Biochemist: The target is a RelE/ParE family toxin from a type II toxin-antitoxin system of the Terrabacteria group.

Its sequence is: MTYTITILRRAQKELSDLPQDYYTRVRDEIRKLAEEPRPNGSKKLAGRSGWRIRVGSYRVVYEIDDASCLIIIMHIGHRRDVYR

The starting minibinder, of 68 residues, is: QDAFLDYFLKQNGDLSLETIFAVIDFKKKIEKKIKKKGKKGRPFSEYIEEEFKRQFKKLLKELESQQQ

Predicted structure:
């Protein structure tokens, strides 16, 4: 089943501000979530709703709604900043 | 120049995933060209406007065909 991906405006700006090499990698990983919302290396967040995947030093935080087949990209940040 | 890209992203509410990526890809291409050319004093705005207009026109055509 293919999921629909929505990117919140905050995450769109964060994506746009990524260094070139990381942008390309994050873009491609986000595309893959439509076919597999819980890829190898994904992790359910503790203490809050949502999931994250790692792309180098960056984390993509997203929500999954299996009932609606929807993924919402919430924010993209460096691992040192993602829990703040 | 970043203001132009931010403006277009903010103007459209629910852009498709691939449209969002296309706009950001365009921003990244322009930033790369400016770094190569701007070091020698070529006007930043001239380079941005010409390339932005060309690629934005192409992007609009693609968006229109996808949203039909």
């Amino acid at each position: 089943m293919t999921y629909t991906i929505t990117i919140l405006r905050r995450a769109q700006k964060e994506l746009s501000d990524l260094p070139q090499d990381y942008y390309t990698r994050v873009r491609d990983e986000i595309r893959k979530l439509a076919e597999e919302p819980r890829p190898n290396g994904s992790k359910k967040l503790a203490g809050r709703s949502g999931w994250r995947i790692r792309v180098g030093s960056y984390r993509v935080v997203y929500e999954i709604d299996d009932a609606s087949c929807l993924i919402i990209i919430m924010h993209i940040g460096h691992r040192r900043d993602v829990y703040r | 120049q970043d203001a132009f890209l931010d403006y277009f992203l903010k103007q459209n509410g629910d852009l498709s995933l691939e449209t969002i990526f296309a706009v950001i890809d365009f921003k990244k291409k322009i930033e790369k060209k400016i770094k190569k050319k701007g070091k020698k004093g070529r006007p930043f705005s001239e380079y941005i406007e010409e390339e932005f207009k060309r690629q934005f026109k192409k992007l609009l055509k693609e968006l229109e065909s996808q949203q039909q």

Where does it sit?

Structural biologist: Its second helix lies across target strand residues I5 and I7 and a helical surface that includes L15, S16, Y23, R27 and R31. Every structure and change in binding here is a model's prediction, not a measurement.

Biochemist: Each design is compared with the best so far, the reference. Binder I20 rests on target I7 and Q12, while K28 meets target Q20 and Y23 and hydrogen-bonds to the backbone of S16 and L18. Does I20L/K28M reduce affinity?

Structural biologist: No, predicted affinity seems steady, so the start remains the reference. Both replacements keep the packing. The backbone bonds disappear, as do binder K27's links to target S16 and D17, suggesting they are dispensable here.

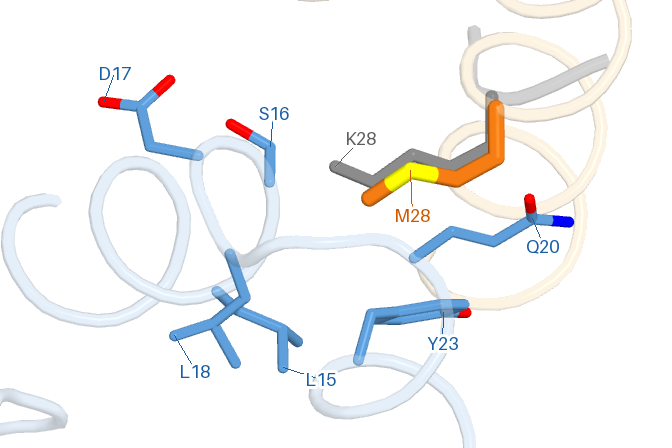
K28M near target S16, L18, Q20 and Y23, with the old side chain gray, the new orange and the target blue. The close-ups each come from a single predicted structure, whose polar contacts are dashed; the description keeps to bonds found in a majority of the models.

Biochemist: Binder E18 forms a salt bridge with target R31, and F21 nestles among target I7, L15, R27, I30 and R31. Where does E18I/I20L/F21W/K28A land relative to the reference?

Structural biologist: Far below it in the prediction, with no reliable placement. Tryptophan may be too bulky, but the other replacements cloud that reading.

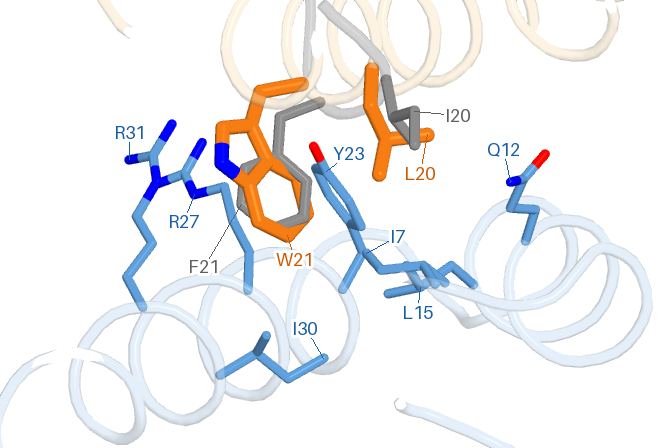
F21W and I20L beside target I7, Q12, L15 and I30.

Biochemist: Binder K10 only grazes target R9. Can you tell me how binding shifts, if at all, with K10P/F21L?

Structural biologist: Predicted binding holds about level, and the reference stays. L21 loses target I7, L15 and I30, but new packing may compensate: binder L5 and K28 on target S16, and binder L17 on target R31.

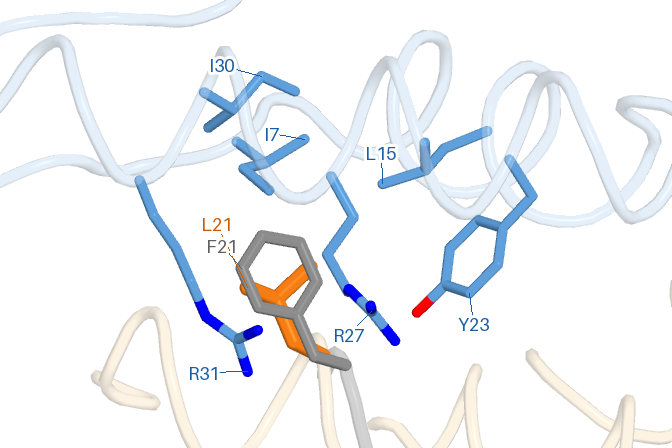
F21L among target I7, L15, R27, I30 and R31.

Biochemist: Binder D6 and N12 brush target K13 and R9, respectively. Does D6N/N12L/E18Q/K28R reduce affinity?

Structural biologist: Yes, predicted affinity seems to decrease, and the binder's position becomes uncertain. Neutral glutamine cannot keep the salt bridge to target R31, which may contribute.

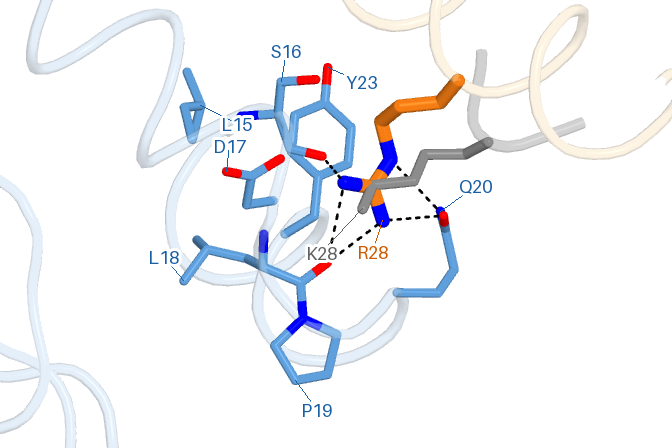
K28R near target S16, L18, Q20 and Y23.

Biochemist: Binder G13 skims target R9, D25 bonds to target Y23 and R27, and K27 to target S16 and D17. Where does G13A/F21W/D25E/K27L land?

Structural biologist: Below the reference, as modelled, without a dependable pose. Tryptophan is again a suspect, though leucine also removes the charge that pairs with target D17.

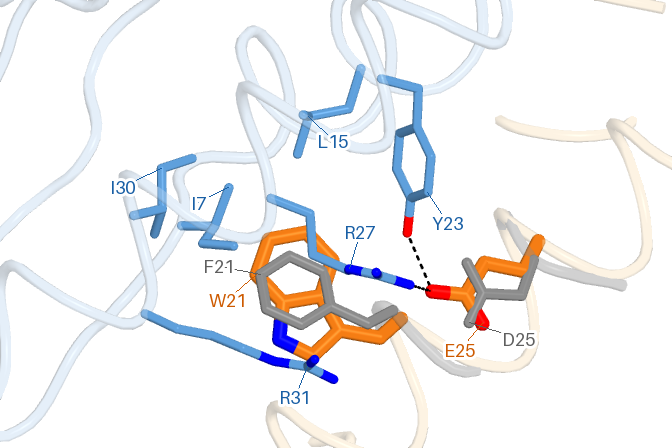
F21W and D25E beside target I7, Y23 and R27.

Biochemist: Binder L17 lies against target I5 and I7. How does binding shift, if at all, with K10R/L17M/I20E/K28E?

Structural biologist: Predicted binding shifts sharply downward, and no clear arrangement emerges. One plausible cost is putting charged glutamate where binder I20 covers the target's hydrophobic I7.

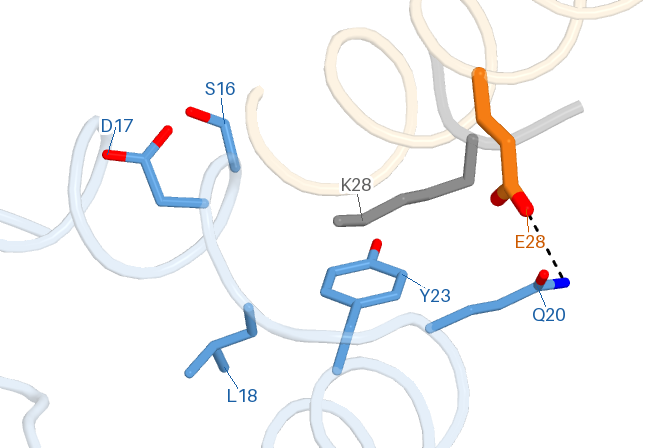
K28E near target S16, D17, Q20 and Y23.

Biochemist: Binder L5 has no lasting target contact, and G13 sits in the loop beside target R9. Does L5I/G13P/I20L/K28M reduce affinity?

Structural biologist: No, predicted affinity seems to increase, making this the reference. P13 lightly meets target R9 and Q12, while M28 packs against target Q20 and Y23 and adds a backbone hydrogen bond to Q20. Since I20L/K28M alone is neutral, L5I or G13P probably matters, perhaps through proline stiffening the loop.

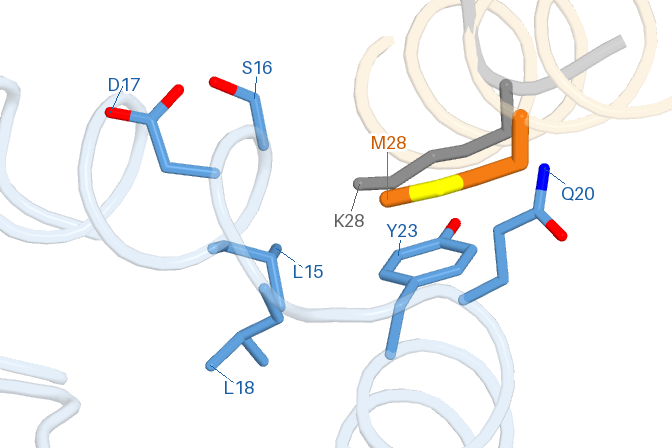
K28M beside target Q20 and Y23.

Biochemist: Binder I24 contacts target L15, S16 and Y23, one turn from M28. Where does D6N/L17K/I24L/M28F land against the new reference?

Structural biologist: Below it, by prediction. F28 reaches more of the target, but K17 loses target I7 and binder F21 loses target L15. Lysine may suit that hydrophobic strand poorly.

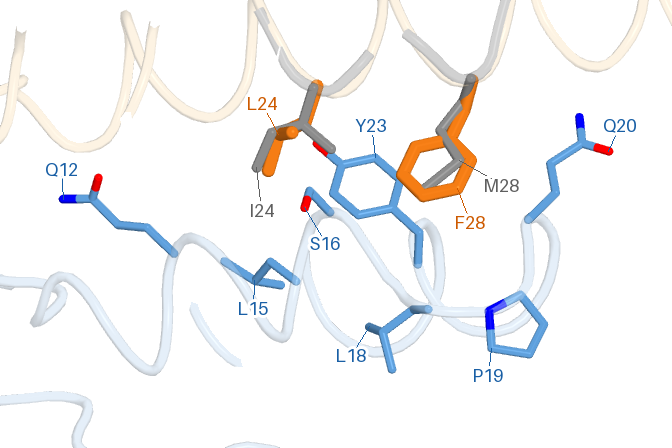
M28F and I24L near target L15, S16, Q20 and Y23.

Biochemist: Binder Y7, K29 and I30 make no consistent contact, and K10 just reaches target R9. How does binding shift, if at all, with Y7D/K10E/K29M/I30Y?

Structural biologist: It shifts upward in the prediction, and all these replacements carry forward. E10 makes a backbone hydrogen bond to target R9, while the others stay off the interface. Swapping positive for negative charge near arginine may help, though that change isn't isolated.

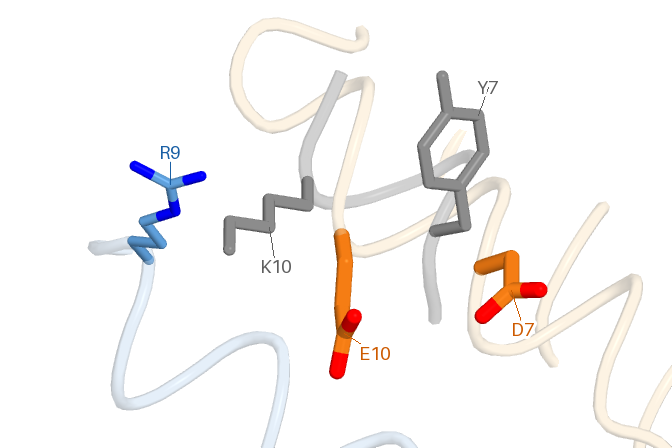
K10E and Y7D with target R9.

Biochemist: Binder L9 grazes target S16, P13 now engages target R9 and Q12, and K27 pairs with target D17. Does L9F/P13E/L17M/K27R reduce affinity?

Structural biologist: Yes, predicted affinity seems to fall steeply. E13 loses proline's packing and backbone bond, M17 loses target I7, and binder R27 lacks the salt bridge. Binder E10's bond goes too, so the losses may add up.

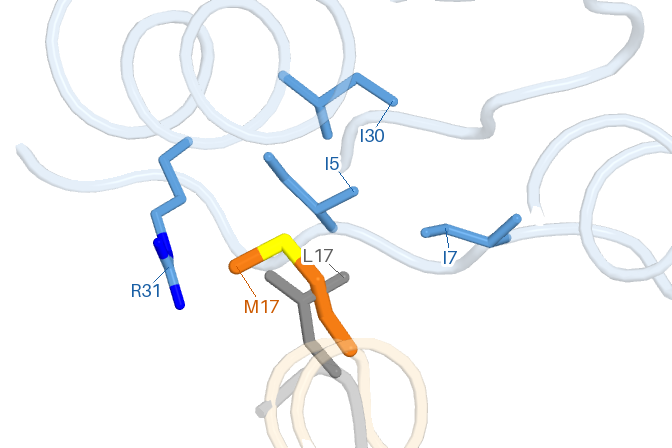
L17M near target I5, I7, I30 and R31.

Biochemist: Binder K32 skims target Q20, while F21 and I24 share target L15. Where does L9S/F21D/I24V/K32L land?

Structural biologist: Far below the reference, as computed, with no trustworthy pose. Burying aspartate's charge in phenylalanine's hydrophobic seat is a likely penalty.

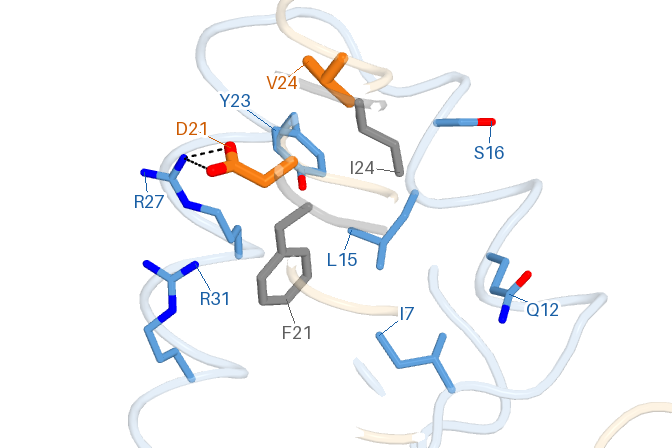
F21D and I24V beside target I7, L15, S16 and Y23.

Biochemist: Binder F26, E31 and S65 have no regular target partner. How does binding shift, if at all, with F26H/E31M/K32G/S65A?

Structural biologist: Predicted binding shifts downward. Contacts at those positions are unchanged and don't explain it, although binder E10 loses its bond to target R9. Glycine might loosen the second helix.

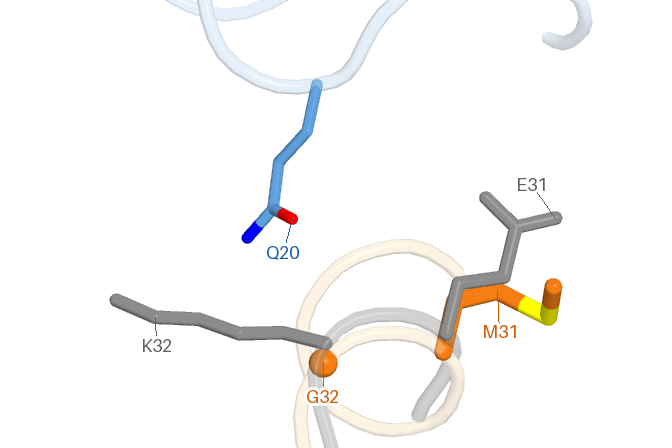
K32G and E31M with target Q20.

Biochemist: Binder D14, in the loop, and K36, in the second helix, also lack stable target contacts. Does D14N/K36E reduce affinity?

Structural biologist: No, predicted affinity seems to increase, and this becomes the reference. Neither new residue engages the target, so the contacts leave the gain unexplained.

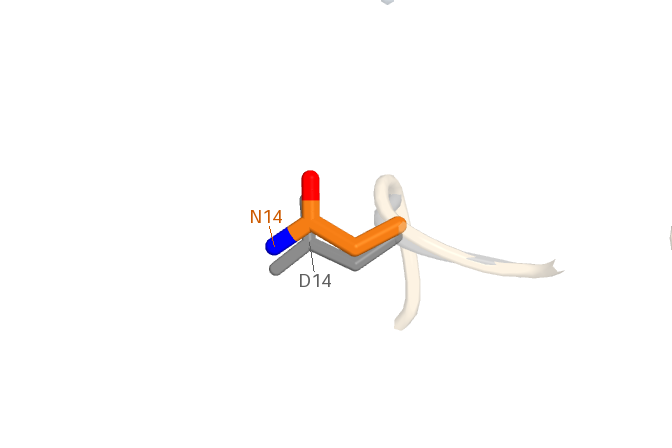
D14N, with no target residue close enough to draw.

Biochemist: Binder L9 now brushes target Q12 and S16, and E10 target R9, while L17 and F21 share target I7. Where does L9A/E10R/L17Y/F21Y land?

Structural biologist: Far below the reference in the model, which cannot place it confidently. The tyrosines may crowd the hydrophobic patch, and arginine may repel target R9.

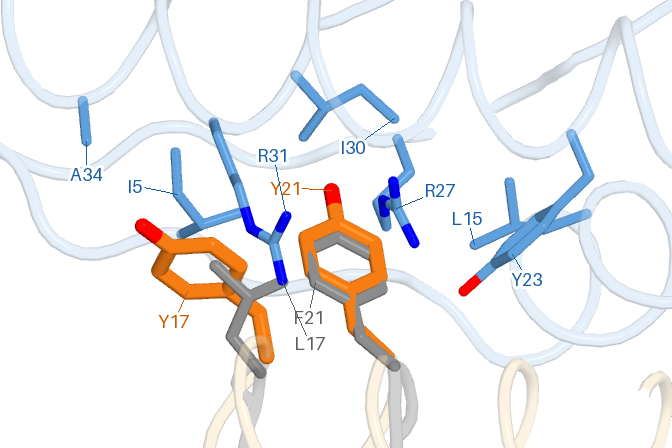
F21Y and L17Y near target I5, L15, I30 and R31.

Biochemist: Binder P13 has a backbone hydrogen bond to target Q12, and D25 still holds target Y23 and R27. How does binding shift, if at all, with E10Y/P13Q/F21Q/D25M?

Structural biologist: It is predicted to shift far downward, leaving the pose unresolved. Losing both the aromatic ring at 21 and the charge at 25 plausibly undermines the interface's centre.

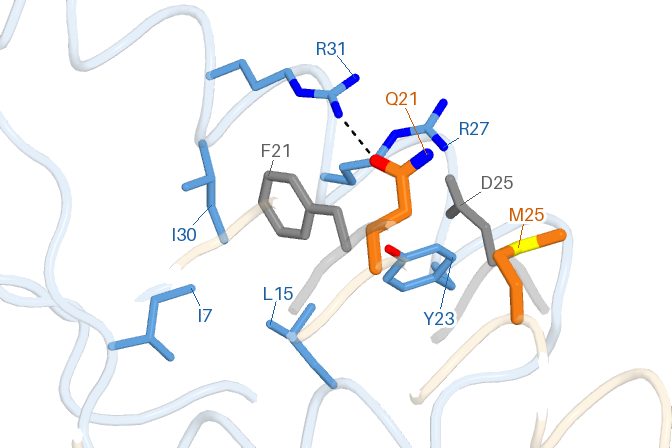
F21Q and D25M beside target L15, Y23 and R27.

Biochemist: Binder K27 bonds to the target's S16 backbone and pairs with its D17. Does E10I/P13K/F21L/K27A reduce affinity?

Structural biologist: Yes, predicted affinity seems to decrease greatly, despite a new salt bridge from binder D6 to target K13. Binder K13 and A27 disengage, and L21 again loses target I7, L15 and I30. F21L is tolerated in an earlier design, so the other replacements, or the combination, probably matter.

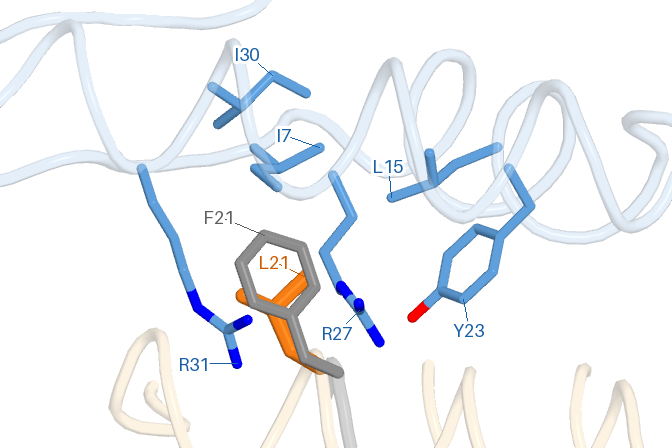
F21L among target I7, L15, Y23, R27 and I30.

Biochemist: Binder L17, L20 and F21 all converge on target I7. Where does E10V/L17V/L20I/F21Y land?

Structural biologist: Far below the reference, by prediction. V17 keeps its partners, but I20 loses target I7, Y21 loses target I30, and binder P13's backbone bond goes. Isoleucine serves at 20 in the starting design, so tyrosine's hydroxyl or the loss of E10 seems a likelier cause.

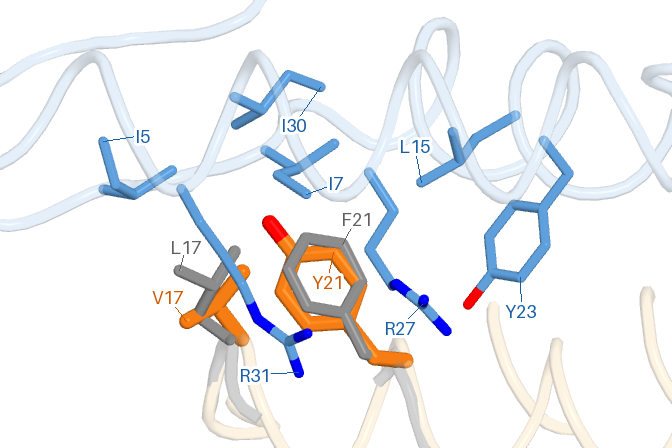
F21Y and L17V near target I5, I7 and I30.

Biochemist: Binder I24 and D25 both lean on target Y23. How does binding shift, if at all, with I24Q/D25A?

Structural biologist: Modelled binding shifts strongly downward. Q24 trades its packing for a hydrogen bond to the target's Q12 backbone, and A25 gives up the bonds to target Y23 and R27. A new salt bridge from binder E10 to target R9 apparently cannot compensate.

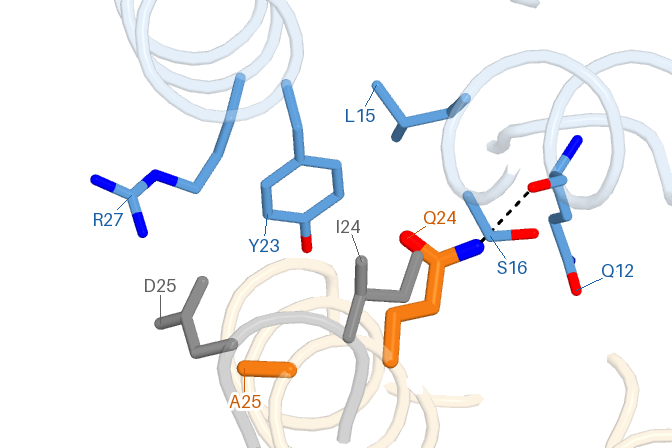
I24Q and D25A beside target Q12, L15, Y23 and R27.

Biochemist: Binder D2, T19, R42 and Q67 make no persistent target contact. Does D2P/T19S/R42L/Q67E reduce affinity?

Structural biologist: No, predicted affinity seems to increase, giving a new reference. These positions remain off the interface, so contacts offer no explanation. An effect on the binder's own fold is possible.

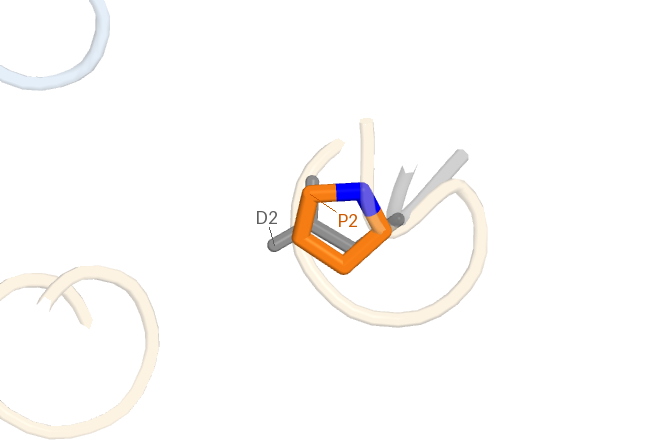
D2P, with no target residue near enough to show.

Biochemist: Which design is best overall?

Structural biologist: That one, which has a confidently modelled interface and is predicted to bind far better than the start. It accumulates L5I/G13P/I20L/K28M, Y7D/K10E/K29M/I30Y, D14N/K36E and D2P/T19S/R42L/Q67E.

Its sequence is: QPAFIDDFLEQNPNLSLESLFAVIDFKMMYEKKIKEKGKKGLPFSEYIEEEFKRQFKKLLKELESQEQ

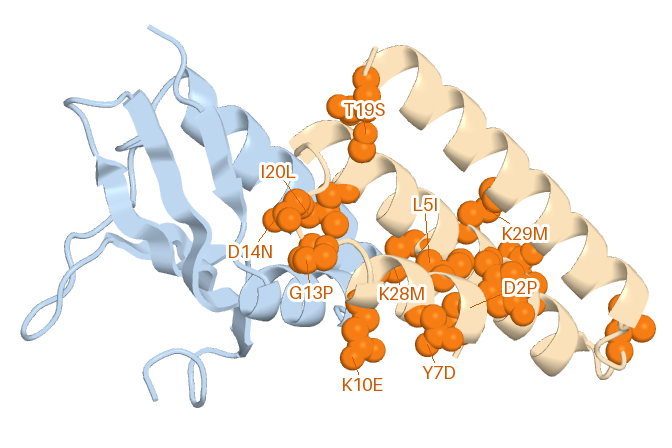
The final complex, with the target pale blue, the binder pale orange and side chains that differ from the start as orange spheres.

Biochemist: So what does this target want from a binder?

Structural biologist: The predictions favor a hydrophobic stripe on the binder's second helix: leucine at 17 against target I5 and I7, leucine or isoleucine at 20, phenylalanine at 21 reaching target I7, L15 and I30, and isoleucine at 24 against target L15 and Y23. Methionine suffices at 28.

Around that stripe, they favor complementary charges, with binder E18, D25 and K27 facing target R31, R27 and D17, respectively. Binder E10 and P13 add backbone hydrogen bonds to target R9 and Q12.

They disfavor designs that put charged or polar residues at 17, 20, 21 or 24, larger rings at 21, or glycine within that helix. Because the replacements come in groups, these individual preferences are inferences. Positions away from the interface deserve attention too, since changes there can raise predicted binding while the central contacts stay intact.